Nanobody variants against the chloroplast ATP synthase epsilon chain

The target is the chloroplastic ATP synthase epsilon chain of Euglena gracilis.

Target sequence: MTLDVSIIIPERVFWEKRVEEIILPTLSGQMGVLKDHIPILTGLDIGIILVRQKSSSDWTSLVVTGGFALINSNNVTILVNEAEFGSEINVEQAQISYNSSKHALEMNKDIKRKFELTLNLKKARARFQVTQLKK

Starting nanobody, numbered sequentially along the chain: EVQLVESGGGLVQPGGSLTLSCAASGSILSNNIMAWYRQAPGKKRELVAGIVTGGSTVYADSVKGRFTISRDNAKNSVYLQMNSLRAEDTAVYYCAVYQLGPGLKQHWGQGTLVTVSS

Structure prediction before any mutation:
Amino acid sequence: MTLDVSIIIPERVFWEKRVEEIILPTLSGQMGVLKDHIPILTGLDIGIILVRQKSSSDWTSLVVTGGFALINSNNVTILVNEAEFGSEINVEQAQISYNSSKHALEMNKDIKRKFELTLNLKKARARFQVTQLKK
Amino acid sequence: EVQLVESGGGLVQPGGSLTLSCAASGSILSNNIMAWYRQAPGKKRELVAGIVTGGSTVYADSVKGRFTISRDNAKNSVYLQMNSLRAEDTAVYYCAVYQLGPGLKQHWGQGTLVTVSS
């Protein structure tokens, strides 16, 4: 009656858990996954993964960068470049990073750097947003 | 034990092309993900492209339209066709295999260097 979730970064298996629901930041928007979801391979945007464990109403949040998710037979395999628990993010530092990344993009004059700065802003925004989630 | 051997790296001019190959040997579950990662100097290793046994693919935004991943399931091999190469693509490229069964296992190759320079 549950999903087996593995979140993997290049260095290690970051997190493994049996959960009831996971919400993925796909390129087309949030995608909720419950047991018996159809098989799918989807790319992930820089954003927030939310997981709800069995017998719990509490959500665990993670900020992830660049990757994809494979859903098959109640297994969710998530390969991402970076992952970070929302609960471990300092709100003041996240706000400073967000403001700094926003300023860097606004002041950028080099069209070749715009893509990198946009991704940096997306990551900093997600890190700040996750600190603002209510339980 | 699963072993991965990459080949095809080298020096290429901007705008050029290379094909990377990776052969996996050893006992590999038929249900797996094969992927290419890259690591530029001073940066973290990042996903470039992935392909599942069934042929579905994903790409990093920075390489979409320029790189193509493919696989040969009979040979347990994965390929990366890299076109329109840029200086920013300079990195060590790593092959990875993720076996999708009990006790998820990941395996890495030794890497192959791609240098894009005039």
């Amino acid at each position: 009656m549950t999903l087996d979730v593995s979140i993997i970064i290049p260095e290690r298996v970051f997190w493994e858990k049996r959960v009831e629901e996971i919400i993925l930041p796909t390129l087309s928007g949030q995608m909720g996954v419950l047991k018996d979801h159809i098989p799918i391979l989807t790319g992930l945007d820089i954003g927030i993964i939310l997981v709800r464990q069995k017998s719990s109403s509490d959500w665990t949040s993670l900020v992830v960068t660049g990757g994809f998710a494979l859903i098959n037979s109640n297994n969710v395999t998530i390969l991402v470049n970076e992952a970070e628990f929302g609960s471990e993010i300092n709100v003041e530092q996240a706000q400073i990073s967000y403001n700094s990344s926003k300023h860097a993009l606004e002041m950028n004059k080099d069209i070749k750097r715009k893509f990198e700065l946009t991704l940096n802003l997306k990551k900093a925004r997600a890190r700040f947003q996750v600190t603002q989630l209510k339980k | 034990e699963v072993q991965l051997v990459e080949s095809g790296g080298g020096l290429v001019q901007p705008g050029g092309s290379l094909t990377l190959s990776c052969a996996a040997s050893g006992s590999i579950l038929s249900n797996n993900i094969m992927a290419w990662y890259r690591q530029a100097p001073g940066k973290k290793r990042e996903l470039v492209a992935g392909i599942v046994t069934g042929g579905s693919t994903v790409y990093a935004d920075s390489v979409k339209g320029r790189f193509t991943i493919s696989r040969d399931n009979a040979k347990n091999s994965v390929y990366l066709q890299m076109n329109s190469l840029r200086a920013e693509d300079t990195a060590v490229y790593y092959c990875a295999v993720y076996q999708l069964g009990p006790g998820l296992k990941q395996h890495w190759g030794q890497g192959t260097l791609v240098t894009v320079s005039s």

Nothing here was measured; all structures and outcomes come from a structure prediction model.

The first step is S56L in the binder's CDR2, where Ser56 rests against target Leu41. The swap is disfavored by the calculation, so the starting design remains the incumbent. Leu56 still meets Leu41, but binder Val52 and Val58 lose contact with it, suggesting that the larger side chain displaces its neighbors.

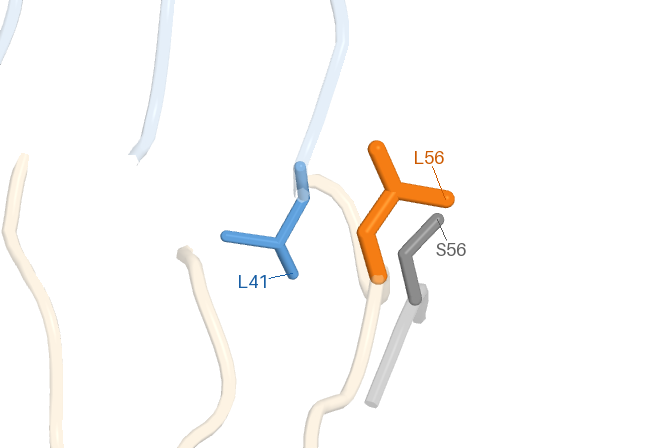
S56L beside target Leu41, with the old side chain gray, the new one orange and target residues blue. These views use one predicted model apiece and draw its polar contacts as dashes; the discussion ignores those that don't recur across predictions.

Next is Q106W in CDR3, where Gln106 only grazes the target from Ile8 to Arg12. This is computed to be neutral and is not kept. Trp106 lies against target Ile8, Arg12 and Val13, but binder contacts with target Leu70 and Leu79 are lost elsewhere, which may cancel the gain.

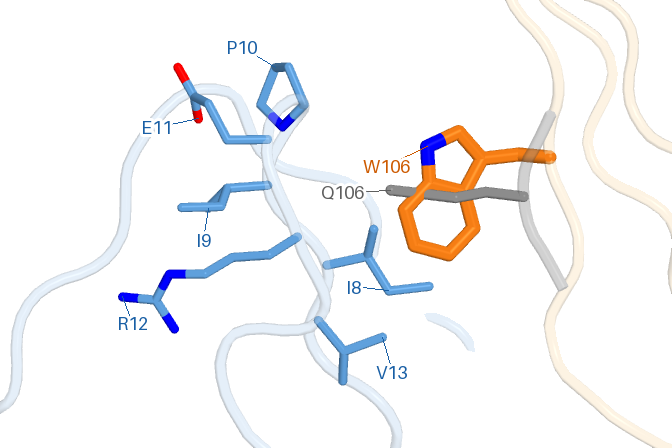
Q106W with target residues Ile8 through Val13.

Step three combines G50M, L104R and Q106V. Binder Gly50 skims target Phe68, Leu104 sits on target Ile8, and Gln106 has the light contacts just described. The calculation shows no preference, and the incumbent stays. Met50 reaches target Leu41, Phe68 and Leu79, while Val106 hardly engages. Arg104 hydrogen bonds to target Ser6, Asn75 and Thr77 and forms a salt bridge with Glu16. Those bonds may only repay the cost of desolvation and the lost leucine contact.

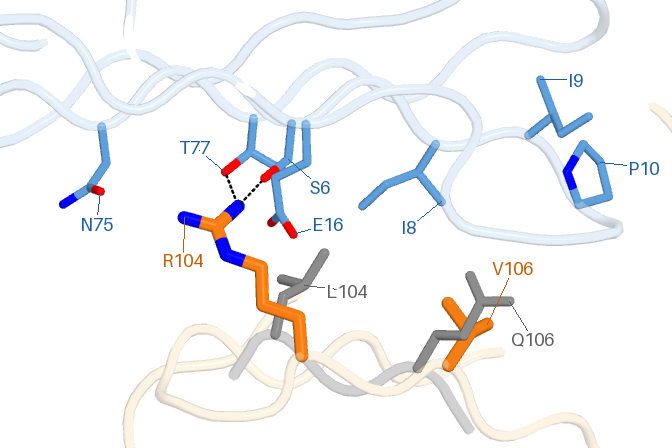
L104R and Q106V near target Ser6, Ile8, Glu16, Asn75 and Thr77.

V58G removes a CDR2 side chain that touches target Leu41 and Phe68. It comes out neutral and is set aside. Gly58 scarcely reaches either residue, so valine's contacts apparently bring little net benefit.

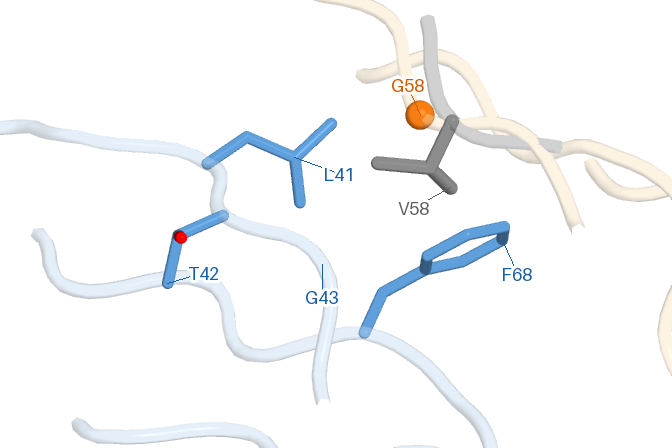
V58G facing target Leu41, Thr42, Gly43 and Phe68.

V58A trims the same valine, on target Leu41 and Phe68, to a methyl group. This swap is favored by the calculation and becomes part of the incumbent. Ala58 keeps both contacts, and binder Leu47 gains target Leu79, as it does with glycine. Perhaps removing valine's branch lets the surfaces settle, while the methyl preserves packing that glycine gives up.

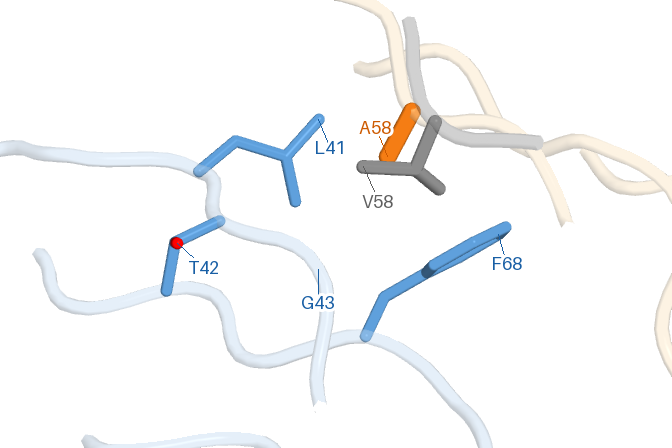
V58A facing target Leu41, Thr42, Gly43 and Phe68.

Step six makes T57I, A58L and Y98L. Binder Thr57 brushes target Leu41, Ala58 meets Leu41 and Phe68, and Tyr98 in CDR3 covers target Ile8 and Leu79. The set is computed to be level with the incumbent, which stays. Leu58 extends to target Thr42 and Gly43, while the other two keep their partners. The added surface may be offset by framework Tyr37 and Arg45 leaving target Pro10.

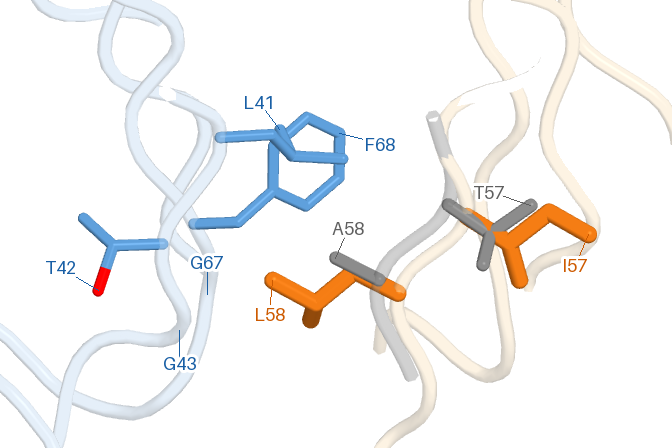
A58L and T57I near target Leu41, Thr42, Gly43 and Phe68.

Q106G removes the glutamine side chain that lightly touches target Ile8, Ile9 and Pro10. The change is computed to be unfavorable. Gly106 has no lasting contact, binder Leu104 leaves Ile8, and binder Gly103 and Lys105 find new hydrogen bonds. That suggests glycine lets CDR3 rearrange, so even a weakly contacting residue may help shape the loop.

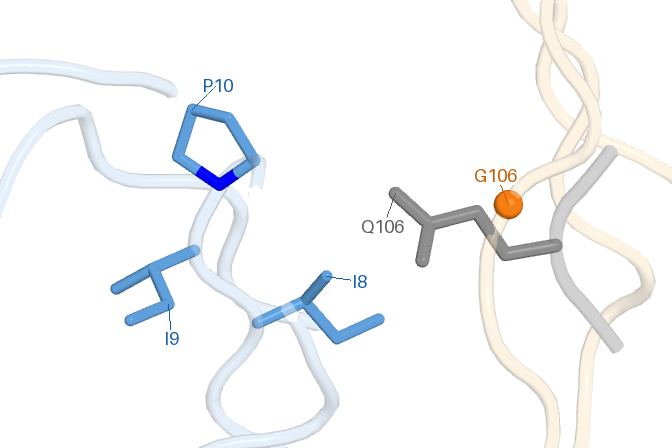
Q106G beside target Ile8, Ile9 and Pro10.

V52T, A58G and Y98H come together in step eight. Binder Val52 touches target Leu70, Ala58 touches Leu41 and Phe68, and Tyr98 touches Ile8 and Leu79. The trio is disfavored by the calculation. Thr52 keeps its contact, but Gly58 nearly loses both partners and His98 retains only Leu79. Thinner hydrophobic packing is a plausible cause, though no single swap can be blamed.

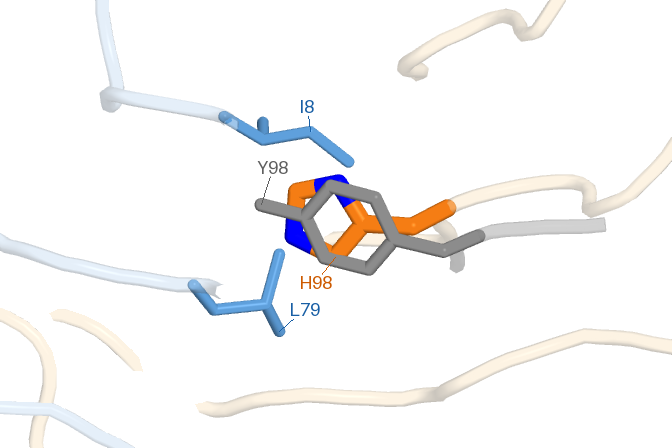
Y98H with target Ile8 and Leu79.

Step nine is T57W, L104K and Q106Y. Binder Leu104 rests on target Ile8, while Thr57 only skims target Leu41 and Gln106 skims Ile8 to Pro10. The computed result is unfavorable. Trp57 remains marginal, Lys104 trades Ile8 for a hydrogen bond to target Ser6, and Tyr106 meets target Ile8 and Leu79. The lysine's trade may be a poor one, and framework contacts with target Pro10 also thin out.

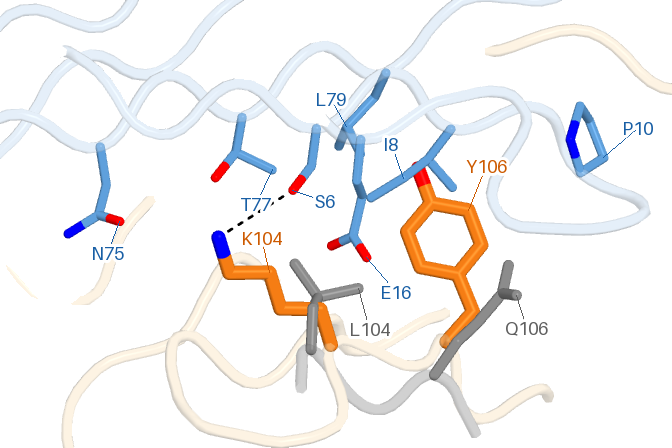
L104K and Q106Y near target Ser6, Ile8, Pro10 and Leu79.

Y59F takes the hydroxyl from a CDR2 tyrosine at the fringe of target Phe68. The calculation is indifferent, and tyrosine stays. Phe59 only grazes target Leu27 and Phe68, so the position is probably too peripheral for this change to matter.

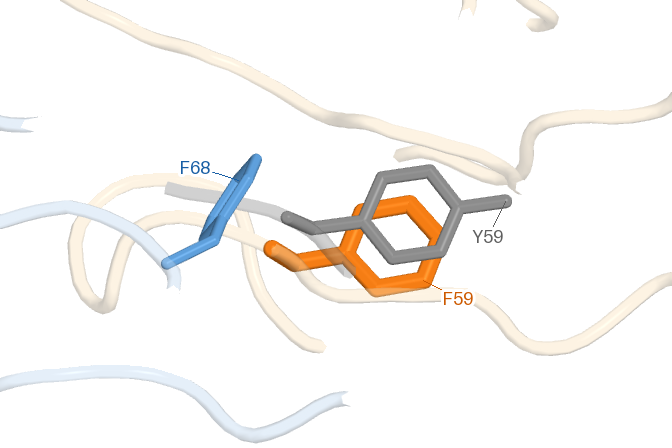
Y59F beside target Phe68.

Then come V52T, G103R and Q106G. Binder Val52 lies on target Leu70, Gly103 has no stable partner, and Gln106 brushes target Ile8 to Pro10. Together they are computed to be unfavorable. Thr52 adds target Leu41, but neither Arg103 nor Gly106 holds a contact. Since Q106G is disfavored alone, it is the likeliest cause.

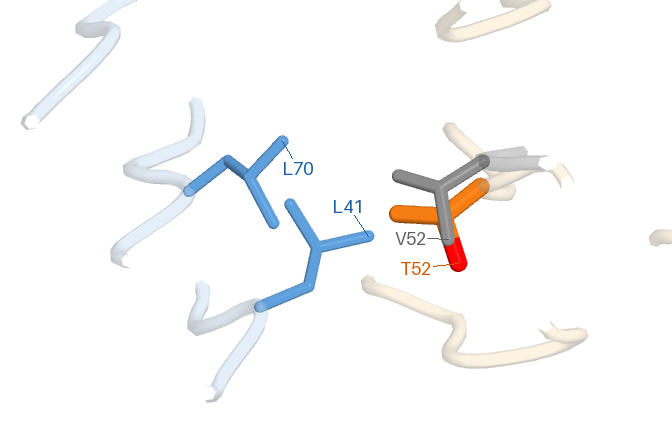
V52T with target Leu41 and Leu70.

Step twelve makes A58G, Y98I and L100S. The old binder residues contact target Leu41 and Phe68, Ile8 and Leu79, and Thr77, respectively. This variant is disfavored by the calculation. Gly58 and Ser100 fall almost out of reach of their partners, and Ile98 keeps only Leu79. Shrinking several side chains at once probably sheds too much packing.

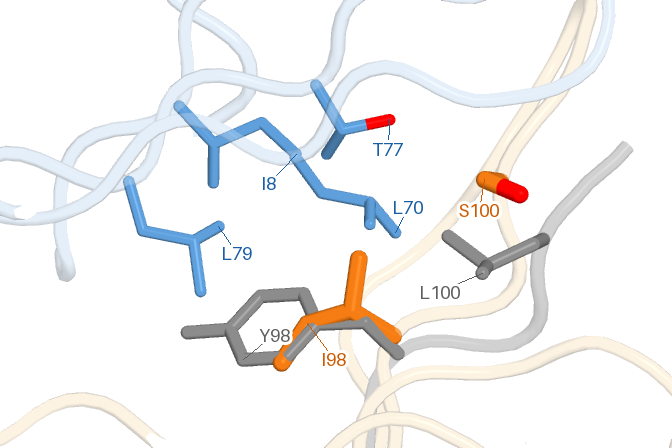
Y98I and L100S near target Ile8, Leu70, Thr77 and Leu79.

Y98M alone replaces the ring lying over target Ile8 and Leu79. It is computed to be neutral and is not carried forward. Met98 holds only Leu79, while binder Gln106 takes up contact with Ile8, which may compensate.

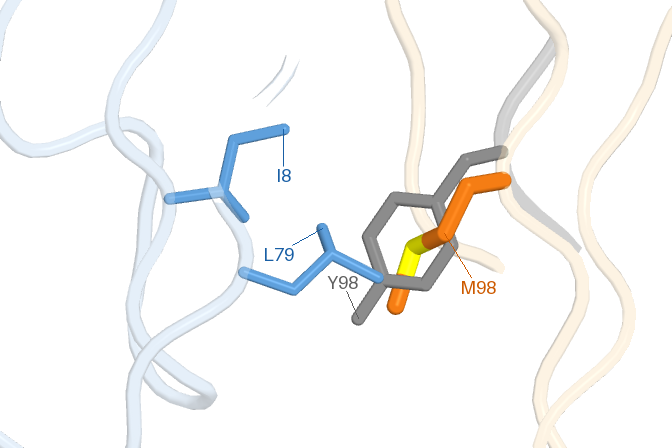
Y98M with target Ile8 and Leu79.

G50Y is paired with L104V next. Binder Gly50 is just within reach of target Leu41 and Phe68, and Leu104 sits on target Ile8. The pair is disfavored by the calculation. Tyr50 contacts target Leu41, Phe68 and Leu79, and Val104 keeps Ile8 and adds a backbone hydrogen bond to target Glu16. However, binder Ile33 loses target Leu70 and binder Leu47 loses Gly67 and Leu79, as though the new ring wedges them away.

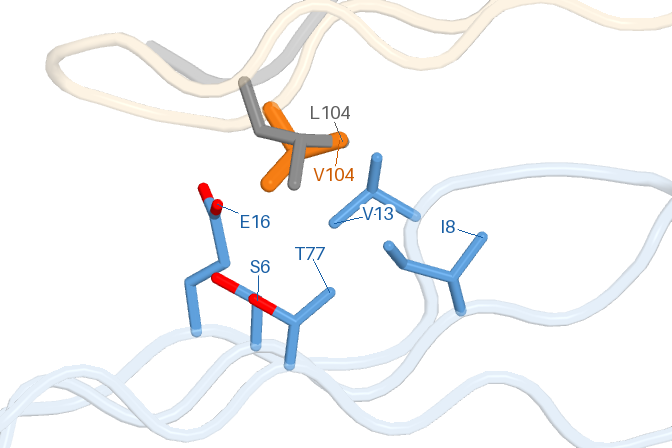
L104V near target Ser6, Ile8, Val13 and Glu16.

Step fifteen combines V52T, G103R and L104V. Binder Val52 meets target Leu70, Gly103 has no regular contact, and Leu104 meets target Ile8. The combination is computed to be favorable, and all three join Ala58 in the incumbent. Thr52 keeps Leu70, Arg103 forms a salt bridge with target Glu16, and Val104 touches target Ser6 and Ile8 with a backbone hydrogen bond to Glu16. Anchoring CDR3 at Glu16 is a likely reason, though no swap is isolated. Each has already appeared in a disfavored set, so the accompanying swaps evidently matter.

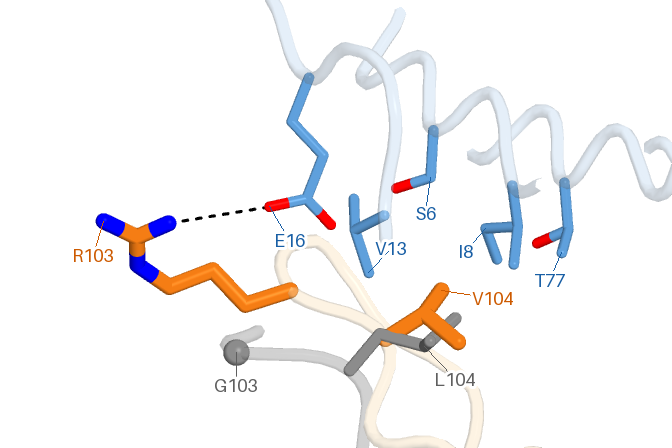
L104V and G103R near target Ser6, Ile8 and Glu16.

A58E and Y98F follow, changing the alanine on target Leu41 and Phe68 and the tyrosine on target Ile8 and Leu79. They are slightly favored by the calculation, and both are kept. Glu58 retains alanine's partners, adds target Thr42 and Gly43, and hydrogen bonds to the Gly43 backbone. Phe98 keeps tyrosine's contacts, and binder Thr52 gains Leu41. The new hydrogen bond may explain the small gain, but the two swaps cannot be separated.

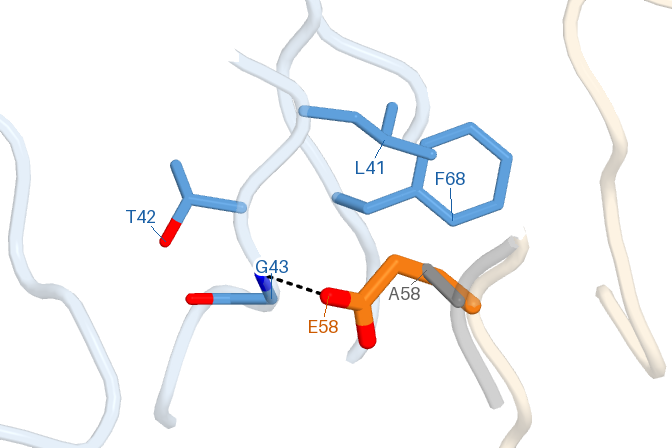
A58E facing target Leu41, Thr42, Gly43 and Phe68.

G101Y puts a ring on a CDR3 glycine that grazes target Asn75. The computed effect is negligible, and glycine stays. Tyr101 finds no lasting partner and presumably faces solvent. Binder Pro102 and Val104 lose contacts, while the salt bridge from Arg103 to target Glu16, which is not steady in the incumbent, returns.

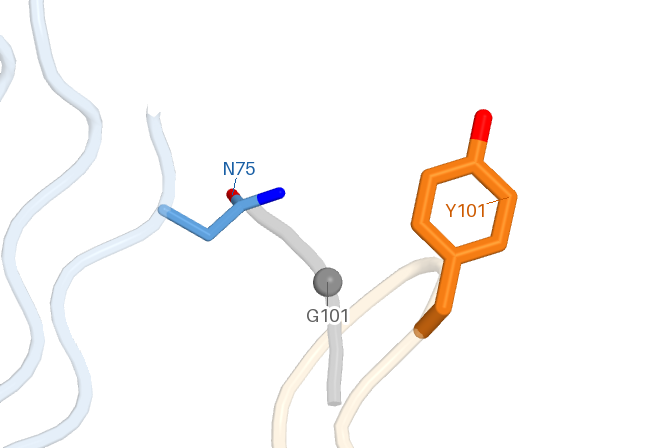
G101Y beside target Asn75.

Step eighteen is G50Y, V104N and Q106S. Binder Val104 engages target Ser6, Ile8 and Glu16, while Gly50 skims target Phe68 and Gln106 skims Ile8, Arg12 and Val13. The set is strongly disfavored by the calculation. The model cannot place the nanobody reliably, so there are no contacts to explain the drop. Crowding at position 50 together with a less hydrophobic CDR3 is one possibility.

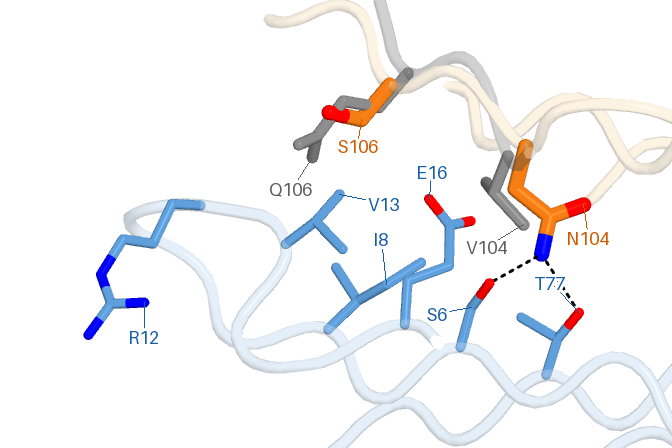
V104N and Q106S with target Ser6, Ile8, Arg12, Val13 and Glu16.

F98T shrinks the residue covering target Ile8 and Leu79. It is computed to be neutral, so Phe98 is retained. Thr98 only brushes target Ile8, Thr77 and Leu79, and the contacts do not explain why losing the ring costs so little.

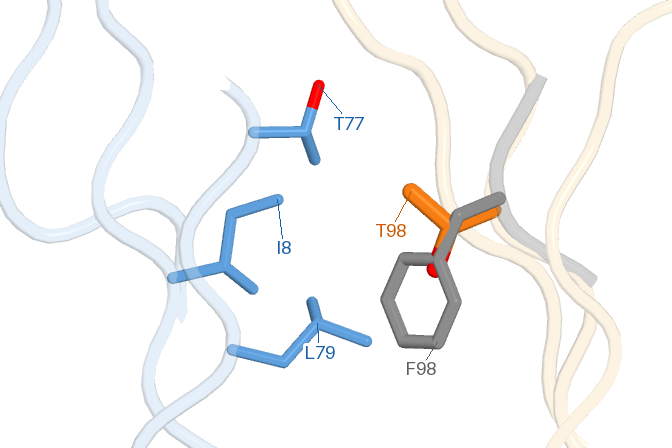
F98T with target Ile8, Thr77 and Leu79.

The best design overall is the incumbent from step sixteen, which differs from the start by V52T, V58E, Y98F, G103R and L104V. It is strongly favored over the start by the calculation, and its interface is predicted with confidence.

Final sequence: EVQLVESGGGLVQPGGSLTLSCAASGSILSNNIMAWYRQAPGKKRELVAGITTGGSTEYADSVKGRFTISRDNAKNSVYLQMNSLRAEDTAVYYCAVFQLGPRVKQHWGQGTLVTVSS

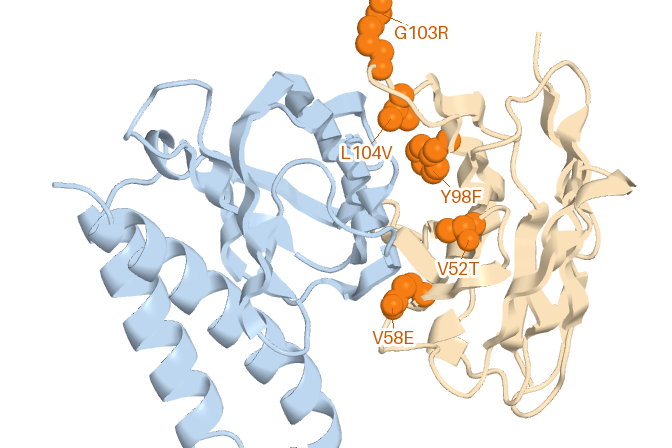
The final complex, with the target pale blue, the binder pale orange and the side chains that differ from the start as orange spheres.

The predictions favor a binder that covers the target's hydrophobic strand residues with mostly nonpolar side chains of moderate size. Binder Ile33, Leu47, Thr52, Ser56 and Leu100 share target Leu41, Phe68, Leu70, Thr77 and Leu79 among them. Leu47 also makes a backbone hydrogen bond to target Asn81, and framework Tyr37, Arg45 and Trp108 gather around target Pro10.

At binder position 58, alanine is favored over valine, and a glutamate reaching the target's Gly43 backbone does slightly better still when paired with Phe98. In CDR3, the favored arrangement, which arrives along with Thr52, has valine at 104 on target Ser6 and Ile8 with a backbone bond to Glu16. Beside it is arginine at 103, whose salt bridge appears in only some models. Position 98 is tolerant, with methionine and threonine each about matching the aromatic residue they replace.

The predictions argue against leucine at binder position 56 and glycine at 106. Less certainly, since the evidence comes from combined swaps, they also argue against tyrosine at 50 and against shrinking several packing residues together. Extra contacts alone are a poor guide, because large side chains here often gain their own while other residues lose theirs.